The target is an ABM domain-containing protein from Actinomycetes, and the sequence shown may be only one domain of it. The family takes its name from antibiotic biosynthesis monooxygenases. The binder is a nanobody of 126 residues, and both chains are numbered sequentially from their first residue.

The target's sequence: MSDIRSQSSAPAEHALAEGMPVPPSGALFVQIKLQARPGRTEAAEQAIEKIITPTRANPDCLEFRVLRYRDDPRAFTLLEHWTSMKATDAHGESDYMADYLATREDNFEVLSVDFIHELQPPIPAP

The starting nanobody's sequence: DVQLVESGGGLVQAGGSLRLSCAASGFIFSRYSMYWGRQAPGKGREWVSGISLTGKRTAYASSVKGRFTISRDNAKNTLYLQMNNLKPEDTALYYCVKAPNIGGIILREPSDLDYWGQGTQVTVSS

Here is the predicted structure of the unmutated complex.
Amino acid sequence: MSDIRSQSSAPAEHALAEGMPVPPSGALFVQIKLQARPGRTEAAEQAIEKIITPTRANPDCLEFRVLRYRDDPRAFTLLEHWTSMKATDAHGESDYMADYLATREDNFEVLSVDFIHELQPPIPAP
Amino acid sequence: DVQLVESGGGLVQAGGSLRLSCAASGFIFSRYSMYWGRQAPGKGREWVSGISLTGKRTAYASSVKGRFTISRDNAKNTLYLQMNNLKPEDTALYYCVKAPNIGGIILREPSDLDYWGQGTQVTVSS
Repeated sequence: MSDIRSQSSAPAEHALAEGMPVPPSGALFVQIKLQARPGRTEAAEQAIEKIITPTRANPDCLEFRVLRYRDDPRAFTLLEHWTSMKATDAHGESDYMADYLATREDNFEVLSVDFIHELQPPIPAP
Repeated sequence: DVQLVESGGGLVQAGGSLRLSCAASGFIFSRYSMYWGRQAPGKGREWVSGISLTGKRTAYASSVKGRFTISRDNAKNTLYLQMNNLKPEDTALYYCVKAPNIGGIILREPSDLDYWGQGTQVTVSS
């Protein structure tokens, strides 16, 4: 008998007063831009590829996409969508992340980390 | 339970040195970037210095660069701040801070997603 849905009664959690769509409270959407260090492109690609399937299997992972730039074969962007910040901490502590996190600094330069919102279409009238 | 216990603060004359320590528990310490923050009387919280999960990369606020050295010992779950050539404006309550796990990246400003310890007082007399 789960009571999680009973928390959604607050009007502010549903939508902003401006009428624009807003993601649910507590959800986290992150864009991370990485660039493989010189001479590390193959190792970096292999390391990040290994975490895709287990990350997507996490029930708190709403989206996890690893994208390559057409104009720079060393550049990657990660689009991540999690149910909460606690979910990303649990993900970072998981066994499948251990090797990636231990080698990320040797394999990648971090170009940016952006906490972002997904725009939603307007809510239709009933 | 996340616990961060700072120690090593005290009263010191200008030009002196102190070494702060932070004992961490309740999370896998080696999976997180960590930082030191501080709060002077009547001021907001200030980011001072951060360190990556492996310890290979560090960052410093311009006001402390060249005088402070952050380090960590992942085998002992301990974060350190060596403070040299202390100045009266360094007087503050110093906090050990666990940032959320966003790929082990060093964040350079306080956020509401951080977990802060209880703090250790550093007082620098002229």

The site on the target has two characters. One part is charged and mostly helical, with D89, E93, R104, E105 and D106. The other is greasy, built from strand residues such as V30, I32, V110, V113 and F115, with M85 and the loop prolines P23 and P24 beside them. In the starting nanobody, CDR1 meets E93 through I28, R31 and Y32. CDR2 reaches L101, E105 and D106 through L53, T54 and K56. CDR3 covers M85 and the strands with P100, I102 and I105. All of this, the structures and the binding outcomes alike, is computed, and nothing here has been measured.

Take the starting nanobody as the working design. What does N101D, a swap in CDR3, do to it? The mutant is predicted to bind about as well as before, so N101 stays. N101 uses its backbone to hydrogen-bond the target's D89. In the mutant that bond is gone, D101 rests against V113, and the binder's I105 gains a contact with S112. One likely reading is that these changes offset each other, since the new negative charge finds no positive partner.

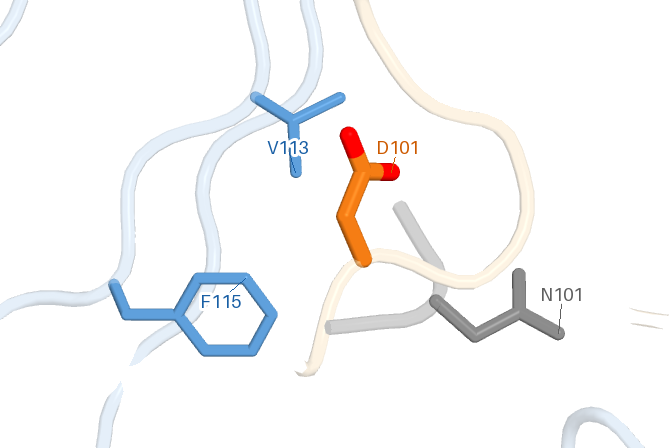
Close-up of N101D, the old binder laid onto the new pose, with the old side chain gray, the new one orange, and the target's V113 and F115 blue. Dashes in these pictures mark polar contacts in a single prediction; the text follows the consensus of the predictions, so the two can differ.

F27 sits in CDR1. Does F27P help, hurt or make no difference? The mutant is expected to be a weaker binder, and the working design keeps F27. F27 only grazes the target's E93, and P27 has no lasting contact at all. Meanwhile P100 gains F115 and I102 gains V30, so the contacts do not account for the drop.

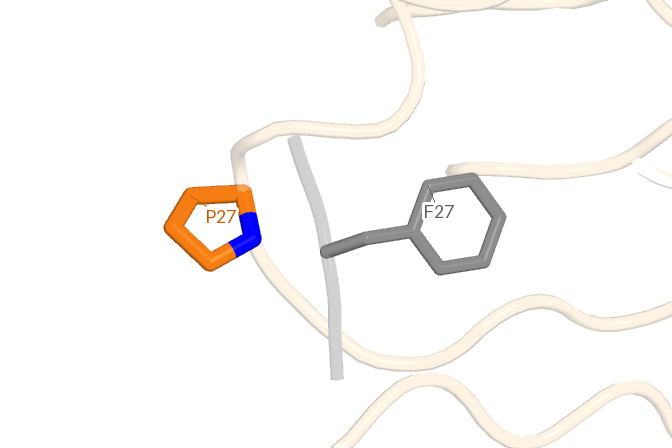
Close-up of F27P, the old binder laid onto the new pose, with no target residue close enough to be drawn.

In CDR3, what follows from the swap D112F? It is predicted to boost binding, and F112 joins the working design. D112 has no steady contact with the target, whereas F112 lies against P24, M85 and F115. N101 also gains a backbone hydrogen bond to T88, while L113 lets go of M85. The gain probably reflects a large nonpolar side chain suiting a greasy patch that offers a charged one nothing.

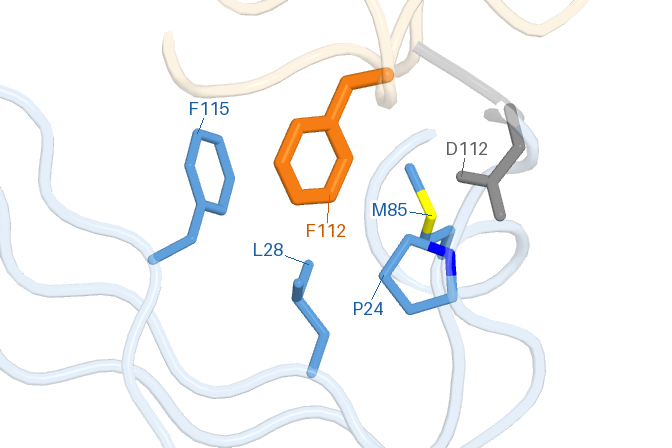
Close-up of D112F, the old binder laid onto the new pose, with the target's P24, L28, M85 and F115.

Does that position need the whole aromatic ring? Try F112V. Predicted binding hardly changes, and F112 is retained. V112 still touches F115 but no longer reaches P24 or M85. It seems that a smaller nonpolar side chain can also serve here, even with fewer contacts.

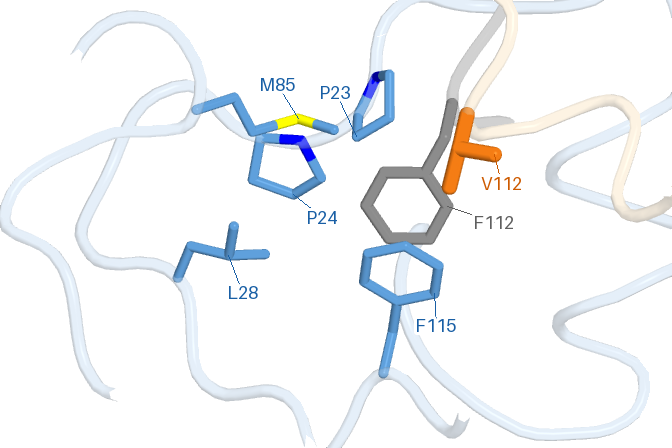
Close-up of F112V, with the target's P23, P24, L28, M85 and F115.

Now to CDR2: how does the R57T mutant compare with the working design? It is predicted to bind better, so T57 is carried forward. R57 rests against the target's E105 but also sits near R37, which is positive too. T57 hydrogen-bonds E105 with both its backbone and its side chain. Losing a like-charge clash while gaining polar contacts is a reasonable explanation.

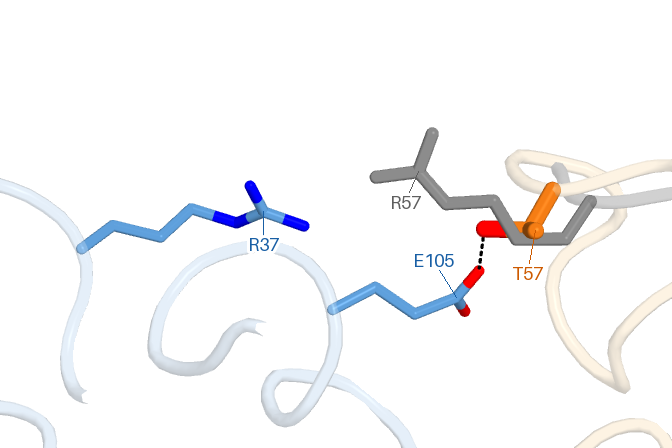
Close-up of R57T, with the target's R37 and E105.

Next door, L53 touches the target's L101. What if a negative charge takes its place, as in L53E? The swap is predicted to diminish binding, and L53 remains. E53 forms a salt bridge with R104 but gives up L101. Elsewhere, T54 gains A102 and I102 gains V30 and M85, while G103 loses its backbone hydrogen bond to R104 and I105 loses I32. The new salt bridge apparently does not repay what is lost.

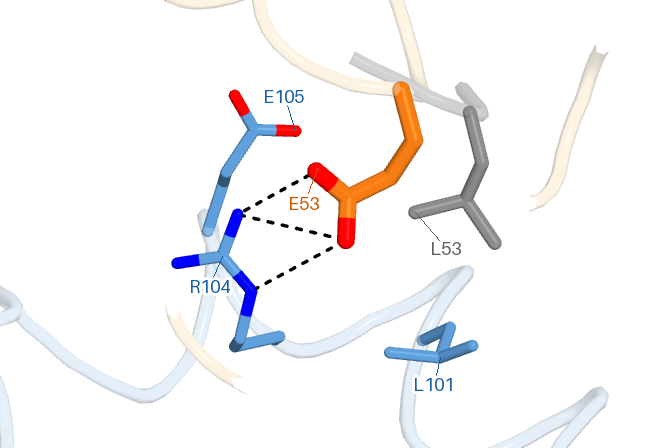
Close-up of L53E, with the target's L101, R104 and E105.

What about R108E, which reverses a charge in CDR3? The mutant is expected to bind much as the working design does, and R108 stays. Neither R108 nor E108 has a steady contact with the target, which fits a small effect. The pose does shift: I102 gains I32, and F112 loses M85.

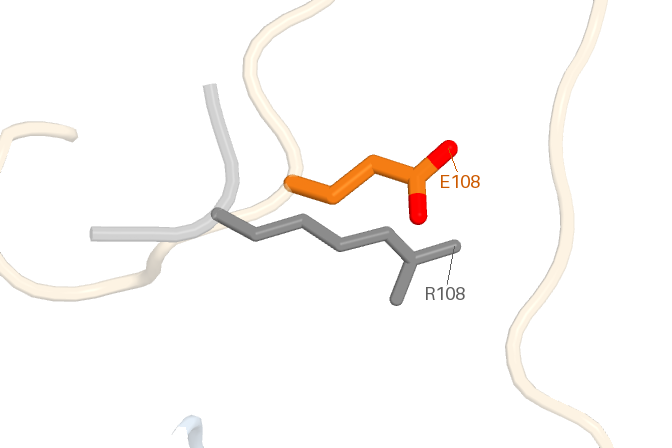
Close-up of R108E, with no target residue close enough to be drawn.

Back in CDR1, can a small polar residue stand in for a greasy one, as in I28T? By prediction it can, with no real gain or loss, so I28 is left in place. I28 lies against E93 and hydrogen-bonds it through its backbone. T28 keeps a hydrogen bond to E93, this time from its side chain, and I102 picks up V30. Holding on to E93 by another route may be why little changes.

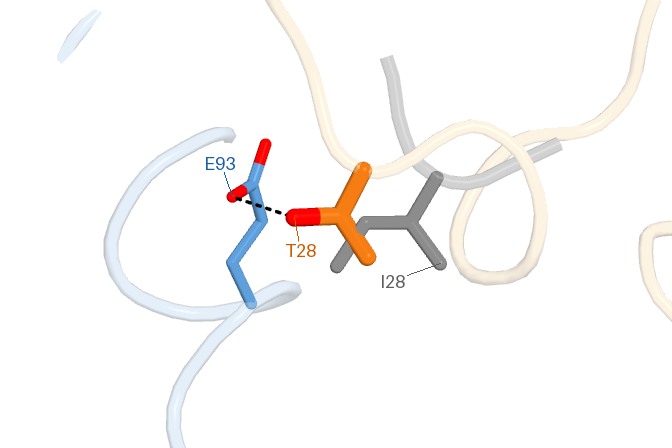
Close-up of I28T, with the target's E93.

Position 57 now holds T. Would a larger, greasy side chain do as well there, as in T57L? The mutant is predicted to bind worse, and T57 stays. L57 still rests against E105, and T54 now does too, but both of T57's hydrogen bonds to E105 are gone. A nonpolar side chain has no hydrogen bond to offer a charged residue, which is the likely cost.

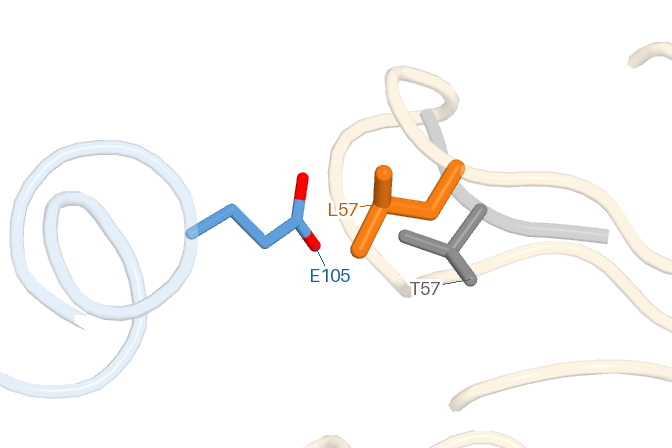
Close-up of T57L, with the target's E105.

R31, in CDR1, is long and positive. What does R31Y do? It makes for a weaker binder, according to the prediction, and R31 is kept. The side chain of R31 hydrogen-bonds the target's backbone at G92, E93 and S94, and it also touches E93 and A98. Y31 keeps only the contact with E93, and I28 loses its backbone hydrogen bond to that same residue. The lost hydrogen bonds are the probable reason.

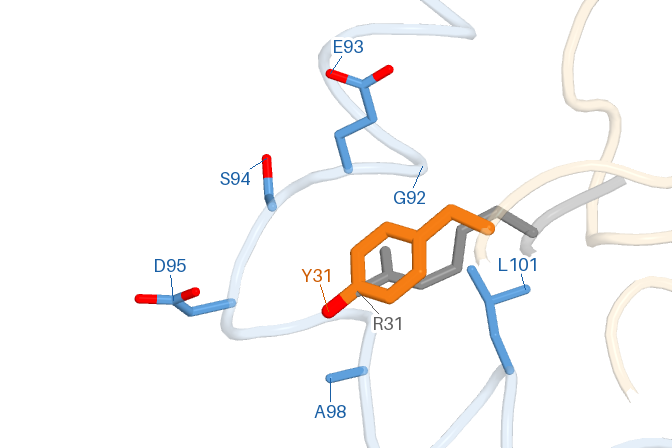
Close-up of R31Y, with the target's G92, E93, S94, D95, A98 and L101.

How much does one carbon matter at position 102 of CDR3, where the swap is I102V? Very little: the mutant is predicted to match the working design, and I102 stays. I102 lies against T88 and F115, and V102 against I32 and F115. Both side chains are nonpolar and both find a place beside F115, which may be enough.

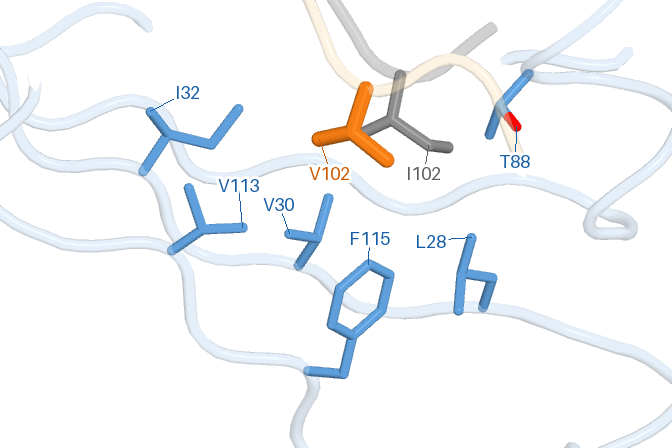
Close-up of I102V, with the target's L28, V30, I32, T88, V113 and F115.

T54A, in CDR2, removes a hydroxyl group and little else. Does the working design miss it? It appears to, since the mutant is expected to be a weaker binder, and T54 is retained. T54 hydrogen-bonds the target's E105, while A54 has no steady contact with the target. The simplest inference is that the hydrogen bond matters.

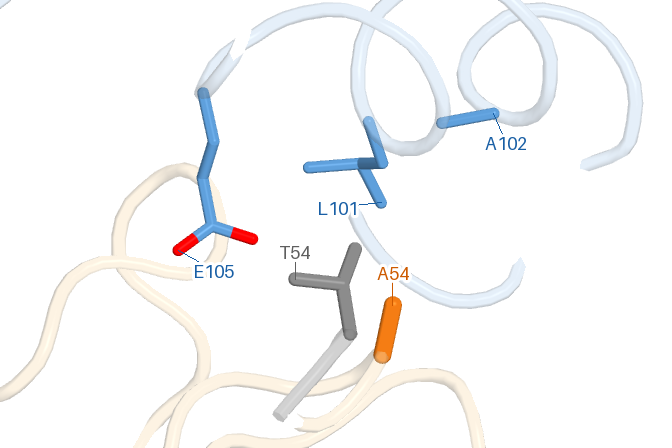
Close-up of T54A, with the target's L101, A102 and E105.

Position 101 has been tried with a negative charge. What does a positive one do, in N101R? This swap is predicted to boost binding, and R101 enters the working design. N101 offers only backbone hydrogen bonds, to T88 and D89. R101 keeps the one to D89, forms a salt bridge with E80, and hydrogen-bonds T88 at both its side chain and its backbone. I106 gains V110, S112 and V113. On the other side, R101 sits near the equally positive R104, G103 loses its backbone hydrogen bond to R104, and I105 loses I32. The salt bridge, which D101 could not make with a negative E80, is a likely part of the gain.

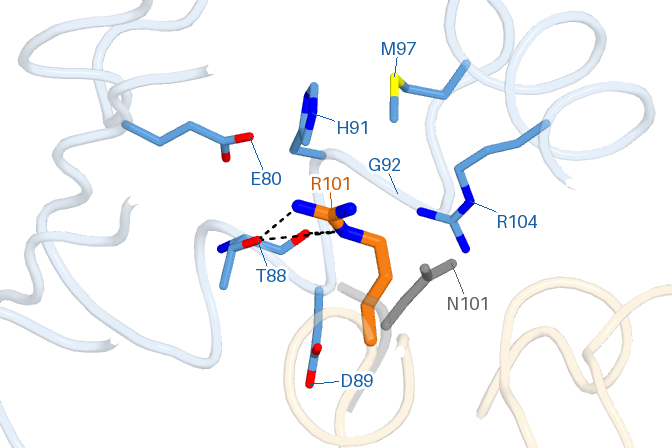
Close-up of N101R, with the target's E80, T88, D89, H91, G92, M97 and R104.

P110 lies in CDR3 and has no steady contact with the target. Does that make P110L harmless? Far from it: the mutant is predicted to bind much worse, and P110 stays. L110 does not touch the target either. I102 loses T88 and I106 loses V110, yet G103 regains its backbone hydrogen bond to R104, and R101 moves away from that same positive residue. These modest changes do not explain so large a drop. Proline is unusually rigid, so a change in the loop's shape is possible, but that is a guess.

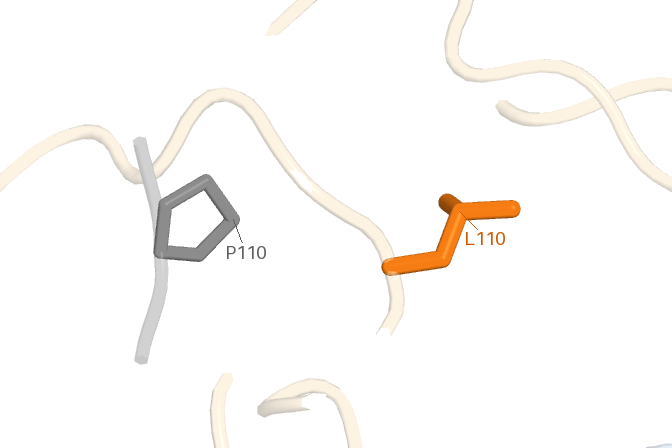
Close-up of P110L, the old binder laid onto the new pose, with no target residue close enough to be drawn.

L53 returns, this time with the greasy character kept and the size increased. What does L53F do? It is predicted to diminish binding severely, and L53 remains. F53 still lies against L101, so the direct contact survives. The losses are elsewhere: R101 gives up its hydrogen bonds to the backbone of T88 and, from its own backbone, to D89, and P100 loses M85. Contacts gained by T54 with E105, R101 with F115 and I105 with S112 do not make up for this. The bulkier ring may not fit without disturbing its neighbors.

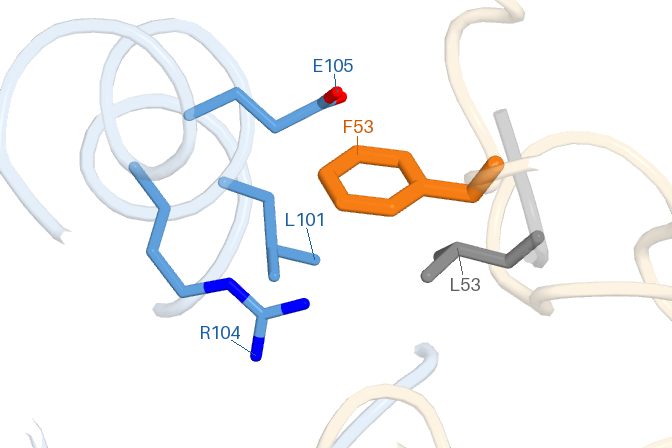
Close-up of L53F, with the target's L101, R104 and E105.

I and L have the same number of atoms, arranged differently. Does CDR3 notice the difference in I106L? Very much so: the mutant is expected to be a far weaker binder, and I106 is kept. I106 rests against V110, S112 and V113, and L106 has no steady contact with any of them. R101 also loses its salt bridge with E80, and I102 loses T88, although G103 regains its backbone hydrogen bond to R104. Side-chain shape seems to matter here, not just greasiness.

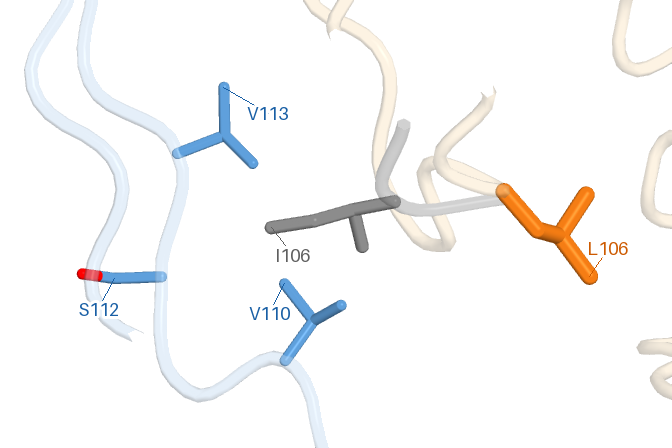
Close-up of I106L, with the target's V110, S112 and V113.

Finally, P100 touches the target's M85. Would a different nonpolar residue serve, as in P100I? The mutant is predicted to bind worse, so P100 stays. I100 still touches M85, and the only contact lost is the one between I106 and V110. That is a thin explanation, and the cause remains open.

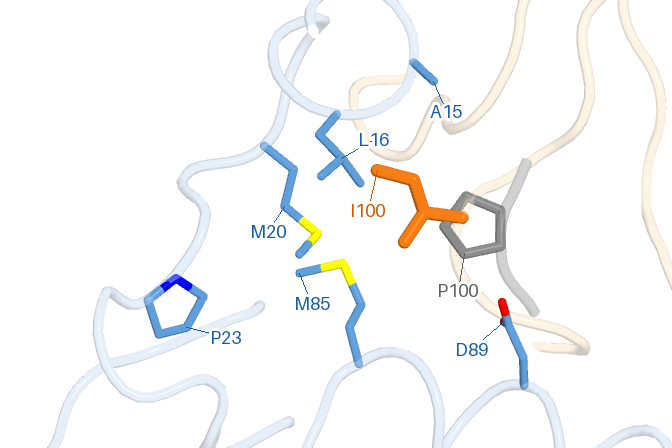
Close-up of P100I, with the target's A15, L16, M20, P23, M85 and D89.

The best design overall is therefore the starting nanobody with D112F, R57T and N101R. It is predicted to bind far better than the starting nanobody.

The final nanobody's sequence: DVQLVESGGGLVQAGGSLRLSCAASGFIFSRYSMYWGRQAPGKGREWVSGISLTGKTTAYASSVKGRFTISRDNAKNTLYLQMNNLKPEDTALYYCVKAPRIGGIILREPSFLDYWGQGTQVTVSS

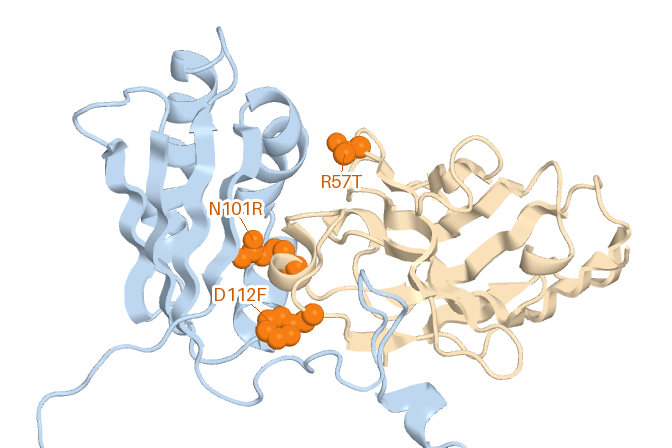
The whole final complex, with the target pale blue, the binder pale orange, and the side chains that differ from the start shown as orange spheres.

What does this target want from a binder? On its charged side, the predictions favor side chains that answer its charges. At 31, R is favored over Y, probably for its hydrogen bonds to the backbone of G92, E93 and S94. At 54 and 57, T suits E105: A at 54 and L at 57 are both predicted to weaken binding, and R at 57 also does less well than T. At 101, R is favored over N, with E80 as its salt-bridge partner, while D brings no gain. Position 28 is more forgiving, since I and T score alike in prediction and both keep hold of E93.

On the greasy side, the predictions favor nonpolar side chains, though some positions are choosier than others. At 112, F improves on D, and V does about as well as F. At 102, I and V are equivalent. At 106, I is strongly favored over L, and at 53, L is favored over both E and F, so charge and extra bulk each look costly there. P100 is also favored over I, for reasons the contacts leave unclear.

What should be avoided is a positive charge near R37, a greasy residue where E105 could be hydrogen-bonded, and the assumption that a residue without contacts is free to change. R108 tolerates a charge reversal, but F27 and P110, which touch the target little or not at all, are both predicted to matter. The modelled pose also shifts with each swap, so every explanation by contacts remains an inference.